Scientist: The target is hemagglutinin/amebocyte aggregation factor from Limulus polyphemus: WVNDWDGALNFQCQLKDSIKTISSIHSNHHEDRRWNFGCERTLRDPSCYFTNYVNDWDKLLHFTCKSGEAIAGFNSYHDNRREDRRWKIYCCKDKNKCTDYRTCAWTGYVNSWDGDLHYTVPKDYVLTGVISEHDNHREDRRWKFQHCRLKNC

The starting design is a 91-residue minibinder: MKLLNIKYYDNQGAAYLLLMEVDGKKYRVFANVDPEEEGDEEVVAYIEVVENAETGENDLRLLADEKFRSEVKKILYKENEKQMKKKRKRQ

Structure prediction before any mutation:
Amino acid sequence: WVNDWDGALNFQCQLKDSIKTISSIHSNHHEDRRWNFGCERTLRDPSCYFTNYVNDWDKLLHFTCKSGEAIAGFNSYHDNRREDRRWKIYCCKDKNKCTDYRTCAWTGYVNSWDGDLHYTVPKDYVLTGVISEHDNHREDRRWKFQHCRLKNC
Amino acid sequence: MKLLNIKYYDNQGAAYLLLMEVDGKKYRVFANVDPEEEGDEEVVAYIEVVENAETGENDLRLLADEKFRSEVKKILYKENEKQMKKKRKRQ
């Protein structure tokens, strides 16, 4: 796991990689999640950056990297009073690879409240966006992911 | 079809969550409008997810429906204009 309970999360794939797998478990005691990420070599000559925070506490997270960019990492911290996390996204744009916007698709919810999360980006696709909603009663988030097909351009 | 509610979120870009009524059924619509970038004068609205509010399931037919998309985009452009005006006044 890349973070401890209530601990900060800072994960970046190696250069030229993008996110392939996302896993998470929830603890009712900690009112938080631990995360793990897998990477896949998808890029050739990327230029990458972290966003600023893409959500307010307890509010909708709905963020997509710019056209042609893939998600290659995450940064997040937990606040014990709010029992939630704010997120930054690591977006990468490649000189020779781009996304085909017509192939972009959003998943349904990949986890139930308090449940385990396991998501794998489809073959030939890259992760490009995230949607997440907080439930104040459950002190947890459910997630949807956007993936788009990668092509040479 | 009828707009019941709309919320704005500043997620390093303009994100919106609409509640729409279509033929007596309620749908949650996740959308965004590209923020103005340096030098850009135009904004583009994207409808990302249409979700049945009762079941929580994505509705791909309504997402692809051109009449629905056109109506939601009109709402988004109008609301985004209001939100961007508010941000400028605060500055």
């Amino acid at each position: 796991w890349v973070n401890d309970w209530d601990g900060a999360l800072n994960f970046q794939c190696q250069l030229k990689d993008s996110i392939k797998t996302i896993s998470s478990i929830h603890s009712n005691h900690h009112e938080d999640r631990r995360w793990n990420f897998g990477c896949e070599r998808t890029l050739r000559d990327p230029s990458c950056y972290f966003t600023n925070y893409v959500n307010d506490w307890d509010k909708l997270l709905h963020f997509t990297c710019k056209s042609g960019e893939a998600i290659a990492g995450f940064n997040s911290y937990h606040d014990n009073r709010r029992e939630d996390r704010r997120w930054k996204i690591y977006c990468c744009k490649d000189k020779n690879k781009c996304t085909d916007y017509r192939t972009c698709a959003w998943t349904g919810y990949v986890n139930s409240w308090d449940g385990d999360l396991h998501y794998t980006v489809p073959k030939d696709y890259v992760l490009t966006g995230v949607i997440s909603e907080h439930d104040n009663h459950r002190e947890d988030r459910r997630w949807k992911f956007q993936h788009c097909r990668l092509k040479n351009c | 079809m009828k707009l019941l509610n709309i919320k704005y979120y500043d997620n390093q870009g303009a994100a919106y969550l609409l509640l729409m009524e279509v033929d007596g059924k309620k749908y949650r619509v996740f959308a965004n409008v590209d923020p103005e970038e340096e030098g850009d004068e135009e904004v583009v609205a994207y409808i990302e997810v249409v979700e049945n509010a009762e079941t929580g399931e994505n509705d791909l037919r309504l997402l692809a429906d051109e009449k629905f998309r056109s109506e939601v985009k009109k709402i988004l452009y109008k609301e985004n204009e209001k939100q961007m005006k508010k941000k400028r006044k605060r500055q």

Where do they meet?

Colleague: All structures and binding outcomes here are computed, not measured. The binder's sheet and loops lie against target strands and loops. Binder Y9, N11 and Q12 cover target N52, V54, K59, L60 and F63, while binder F30 rests on L60, I131 and E133. Binder E48 meets H62 and W106, with its neighbour V49 also against W106. Binder R28 and E51 form salt bridges with E133 and K144, respectively.

Scientist: True or false: the E48D variant binds less tightly than the start.

Colleague: False; it is predicted to bind more tightly and becomes the running best. On strand 4, glutamate hydrogen-bonds to target W106 and Q146, whereas aspartate bonds to H62 and W106. Binder N11 loses its bond to the H62 backbone, but the shorter acid seems to fit these rings better.

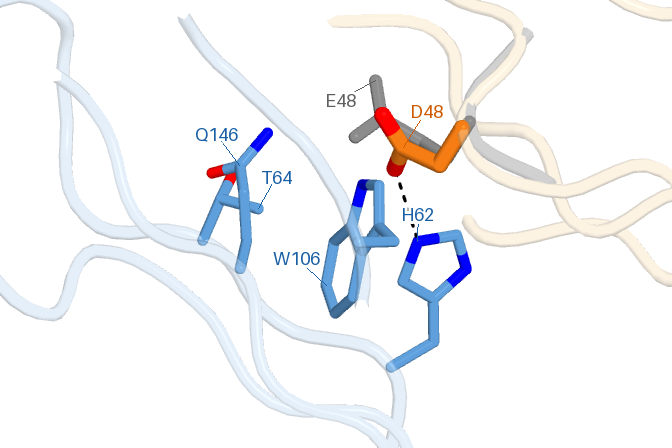
E48D near target H62, T64, W106 and Q146, with the old side chain gray, the new one orange and target residues blue. Here and below, any dashes link polar atoms that lie close in one sampled model; the discussion ignores those that don't recur across predictions.

Scientist: If D48T were adopted, would it be worth keeping?

Colleague: No, predicted binding declines sharply, and the binder has no reliable placement. Threonine is uncharged and branched, so it probably cannot reproduce aspartate's hydrogen bonds to target H62 and W106.

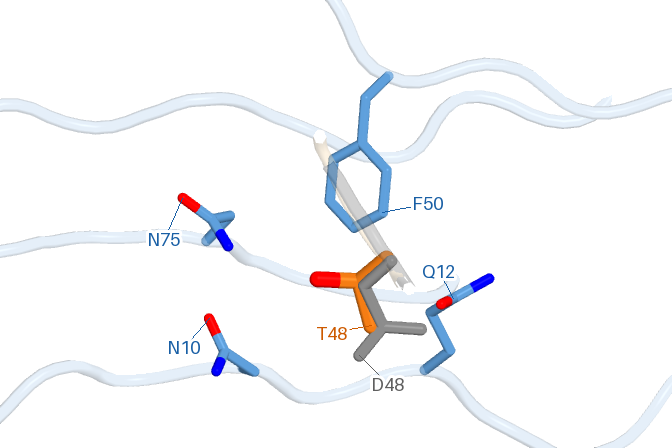
D48T, with the old binder laid onto the new pose, near target N10, Q12, F50 and N75.

Scientist: Is V49D+G56D deleterious to binding?

Colleague: Yes, severely so in the prediction, which leaves the pose uncertain. Binder V49 lies against target W106, while loop residue G56 only grazes Y109 and K144. Burying a charge against tryptophan could be costly, though this step doesn't separate the edits.

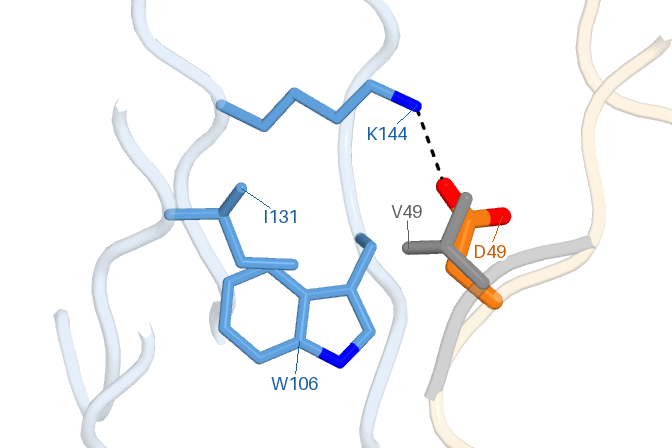
V49D beside target W106, I131 and K144.

Scientist: Is R28H+F30Y+V49D predicted to be the better binder?

Colleague: No, far worse, with no dependable arrangement. On strand 3, histidine probably cannot sustain arginine's salt bridge to target E133, and tyrosine adds a hydroxyl near nonpolar L60 and I131. V49D again replaces a nonpolar contact with W106. Any of them could contribute.

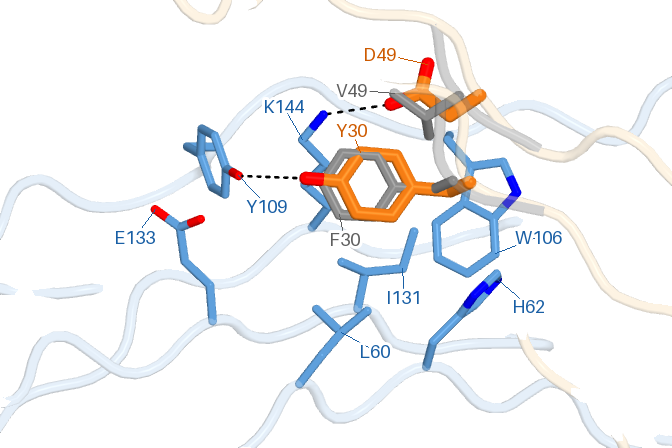
F30Y and V49D among target L60, W106, I131 and E133.

Scientist: Should Q12G+G56E be considered a gain-of-binding variant?

Colleague: No, computed binding is about level, so E48D alone remains the running best. Glycine gives up the Q12 loop contacts with target N52, V54 and F63. Meanwhile, binder E56 forms a salt bridge with R142, and binder N11 gains hydrogen bonds to the V54 and H62 backbones. Gains and losses may cancel.

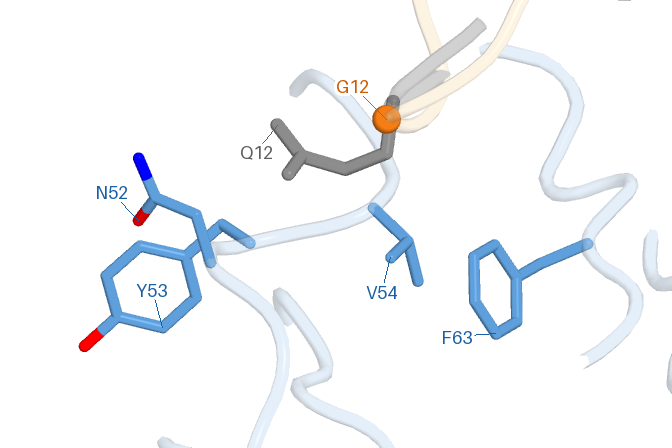
Q12G beside target N52, Y53, V54 and F63.

Scientist: If we introduced D48L+E51V, should we expect improvement?

Colleague: No, expect a steep decline and no clear binding mode. Binder D48 hydrogen-bonds to target H62 and W106, and binder E51 bonds to Y109 and pairs with K144. Nonpolar side chains can do none of this, suggesting that strand 4 needs at least one of these acids.

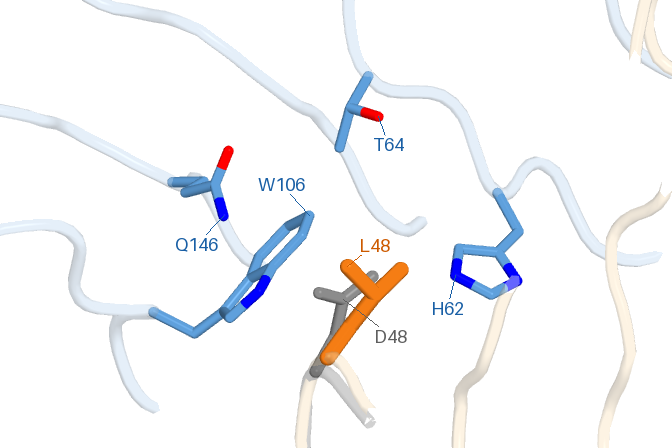
D48L beside target H62, T64, W106 and Q146.

Scientist: True or false: L17H+F30Y binds less tightly than the running best.

Colleague: True, modelled binding is much weaker and the placement doubtful. Binder L17, on strand 2, skims target L60 and E133, where binder F30 also sits. Both edits add polarity around a largely nonpolar contact, which may be the trouble, but neither is tested alone.

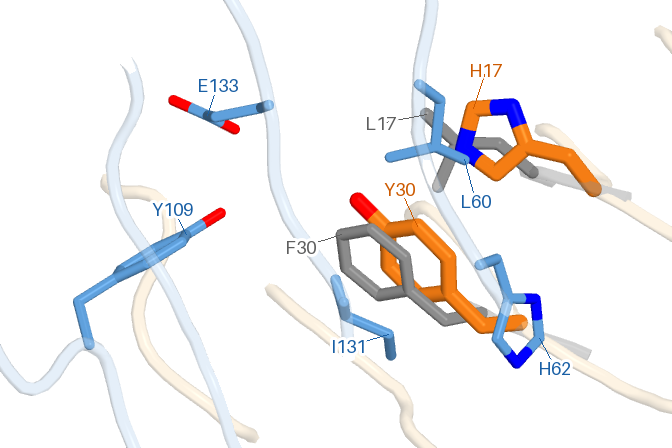
F30Y and L17H near target L60, I131 and E133.

Scientist: Would A31N be worth keeping?

Colleague: No, predicted binding falls a long way, without a settled pose. Binder A31, on strand 3, only brushes target H62, so its contacts don't explain the loss. A larger polar side chain might crowd the interface or disturb the binder's fold.

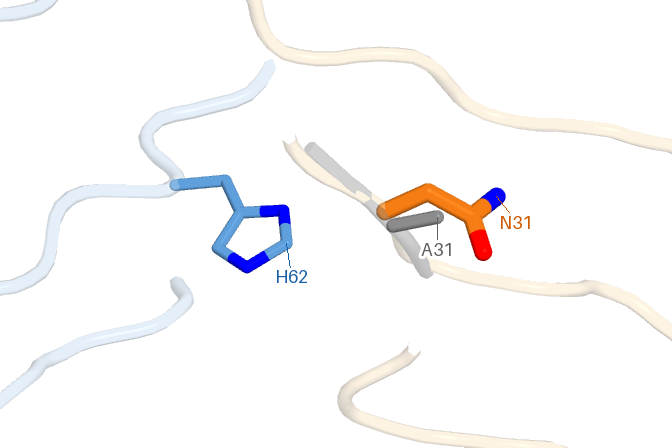
A31N beside target H62.

Scientist: Is N58W deleterious?

Colleague: Yes, it is predicted to be very damaging, and the docking becomes uncertain. This loop asparagine hydrogen-bonds to target K144 and the T107 backbone. Bulky tryptophan probably cannot stand in for a small amide that both donates and accepts hydrogen bonds.

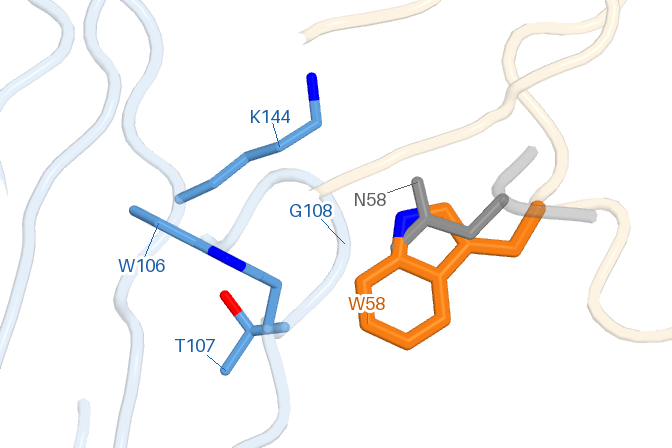
N58W beside target W106, T107, G108 and K144.

Scientist: Is F30K+Y46S predicted to bind better?

Colleague: No, much worse, with no trustworthy pose. Lysine puts a charge where the binder's phenyl ring covers target L60 and I131, a plausible cause. Binder Y46, on strand 4, makes no lasting target contact, but its replacement could matter too.

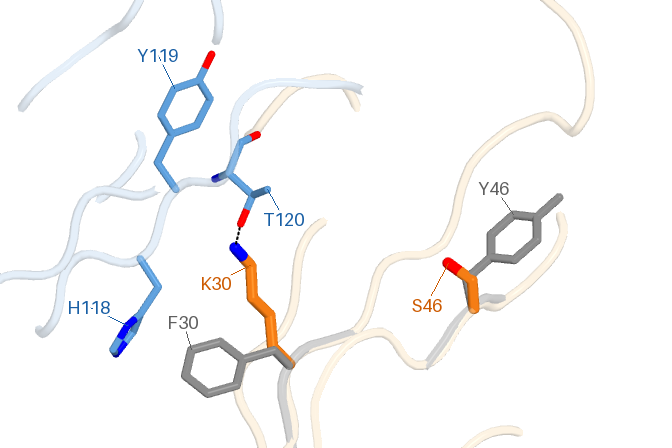
F30K and Y46S, with the old binder laid onto the new pose, near target H118, Y119 and T120.

Scientist: Does N11Y count as a gain-of-binding variant?

Colleague: No, it loses predicted binding. Tyrosine keeps this loop's contacts with target V54 and the L60 backbone, adding N55 and a bond to the H62 backbone. Binder Q12 reaches T51 and binder E38 pairs with K66, while binder Y9 leaves K59. These changes don't readily explain the decline; extra contacts need not mean a better design.

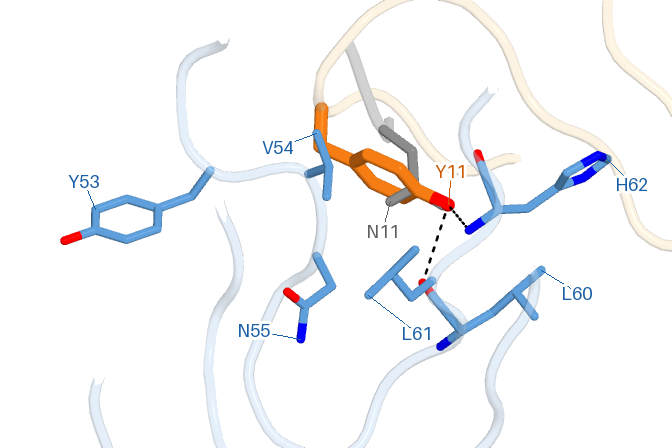
N11Y near target V54, N55, L60 and H62.

Scientist: Should we expect Q12G+D48E to improve the binder?

Colleague: No, expect a decline, with the pose in doubt. Glycine removes the side chain lying against target N52, V54 and F63, and glutamate restores the longer acid by H62 and W106. That agrees with the first step, although Q12G may share the cost.

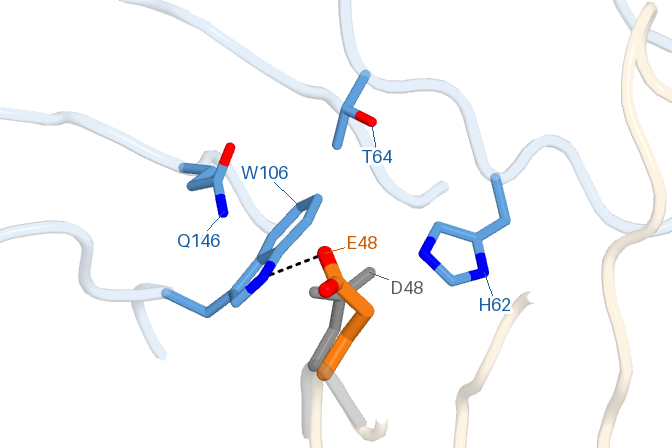
D48E beside target H62, T64, W106 and Q146.

Scientist: True or false: Y46R+G56D binds less tightly than the running best.

Colleague: True, by a wide computed margin, and no convincing placement emerges. Binder Y46 has no stable target partner and G56 merely skirts target Y109 and K144, so the old contacts leave this unexplained. Both variants containing G56D fare badly, but each carries another edit.

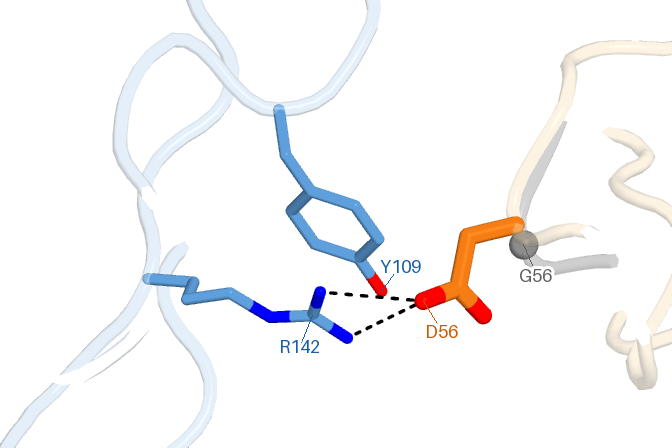
G56D near target Y109 and R142.

Scientist: If Q12N+D48Y were adopted, would it be worth keeping?

Colleague: No, predicted binding drops heavily and the pose is unreliable. Asparagine shortens the binder's reach toward target N52, V54 and F63. Tyrosine replaces the compact acid at H62 and W106 with a large neutral ring, probably a poor fit given the other edits there.

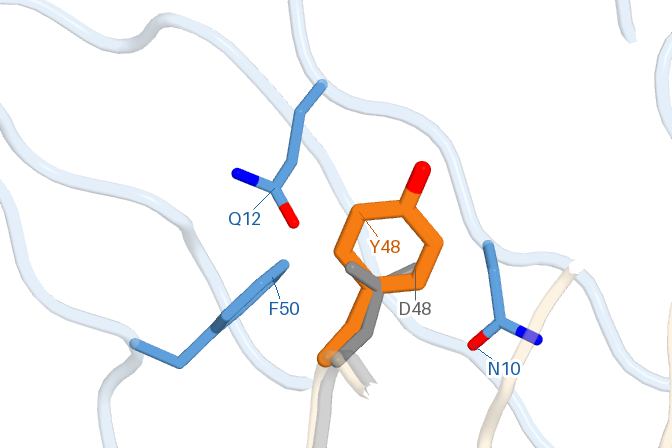
D48Y, with the old binder laid onto the new pose, near target N10, Q12 and F50.

Scientist: Is Y46K+G56E+K86L deleterious?

Colleague: No, it is predicted to be advantageous, and joins E48D in the running best. Where glycine offers little, binder E56 forms a salt bridge with target R142. Binder R28 also gains a hydrogen bond to Y109, and binder E38 pairs with K66. Neither position 46 nor 86, on helix 2, holds a consistent target contact before or after. The R142 bridge may help, but G56E isn't isolated, and alongside Q12G it brings no net gain.

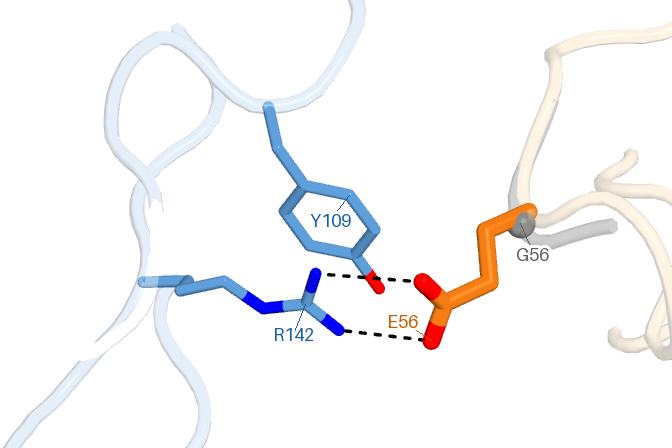
G56E near target Y109 and R142.

Scientist: Is N32L+E38P predicted to be the better binder?

Colleague: Yes, predicted better, so both edits carry forward. On strand 3, asparagine hardly reaches target H62, whereas leucine nestles against H62 and T64. In the loop, proline trades the salt bridge for close packing against K66, and binder V49 now also meets I131. Improved nonpolar fit or a stiffer loop could be responsible.

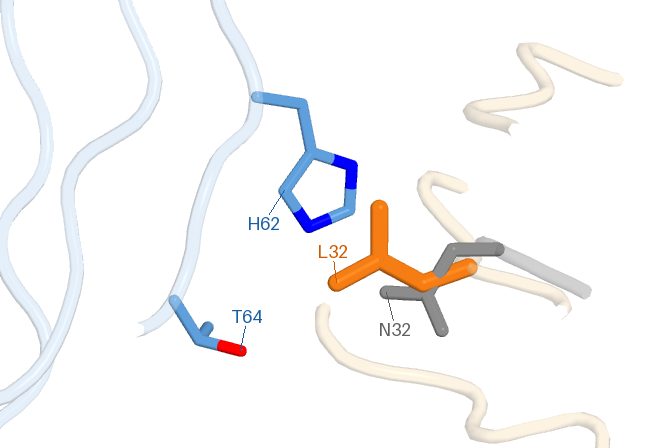
N32L beside target H62 and T64.

Scientist: Which design is best overall?

Colleague: The one carrying N32L+E38P+Y46K+E48D+G56E+K86L: MKLLNIKYYDNQGAAYLLLMEVDGKKYRVFALVDPEEPGDEEVVAKIDVVENAETEENDLRLLADEKFRSEVKKILYKENEKQMKLKRKRQ

It is predicted to bind far better than the start, with a confidently modelled interface in which binder K46 now hydrogen-bonds to target T64.

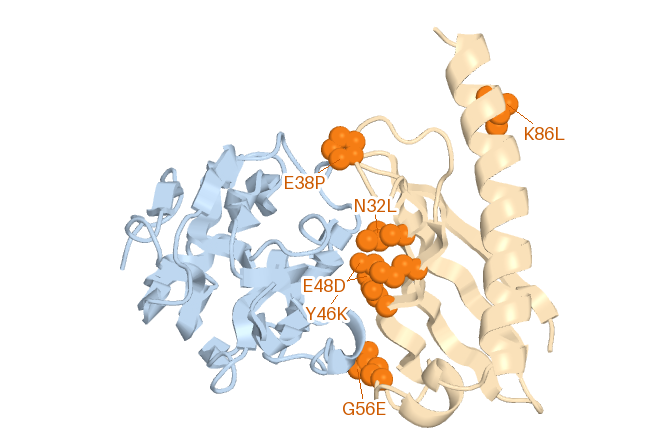
The final complex, with the target pale blue, the binder pale orange and side chains that differ from the start as orange spheres.

Scientist: So what does this target want from a binder?

Colleague: The predictions favor a short acid at binder position 48, bonding to target H62 and W106. Single edits also support keeping alanine at 31 and asparagine at 11 and 58.

Combined edits give less direct support for nonpolar binder side chains: F30 against target L60 and I131, L32 against H62 and T64, V49 against W106 and I131, and P38 against K66. Around them, binder R28, E51 and E56 complement the charges of target E133, K144 and R142, while binder Y9 and Q12 cover the loop containing V54 and L60.

The predictions argue against lengthening or neutralizing D48, enlarging A31, or putting bulky rings at 11 or 58, and, more tentatively, against added polarity at 30 or 49 and aspartate at 56.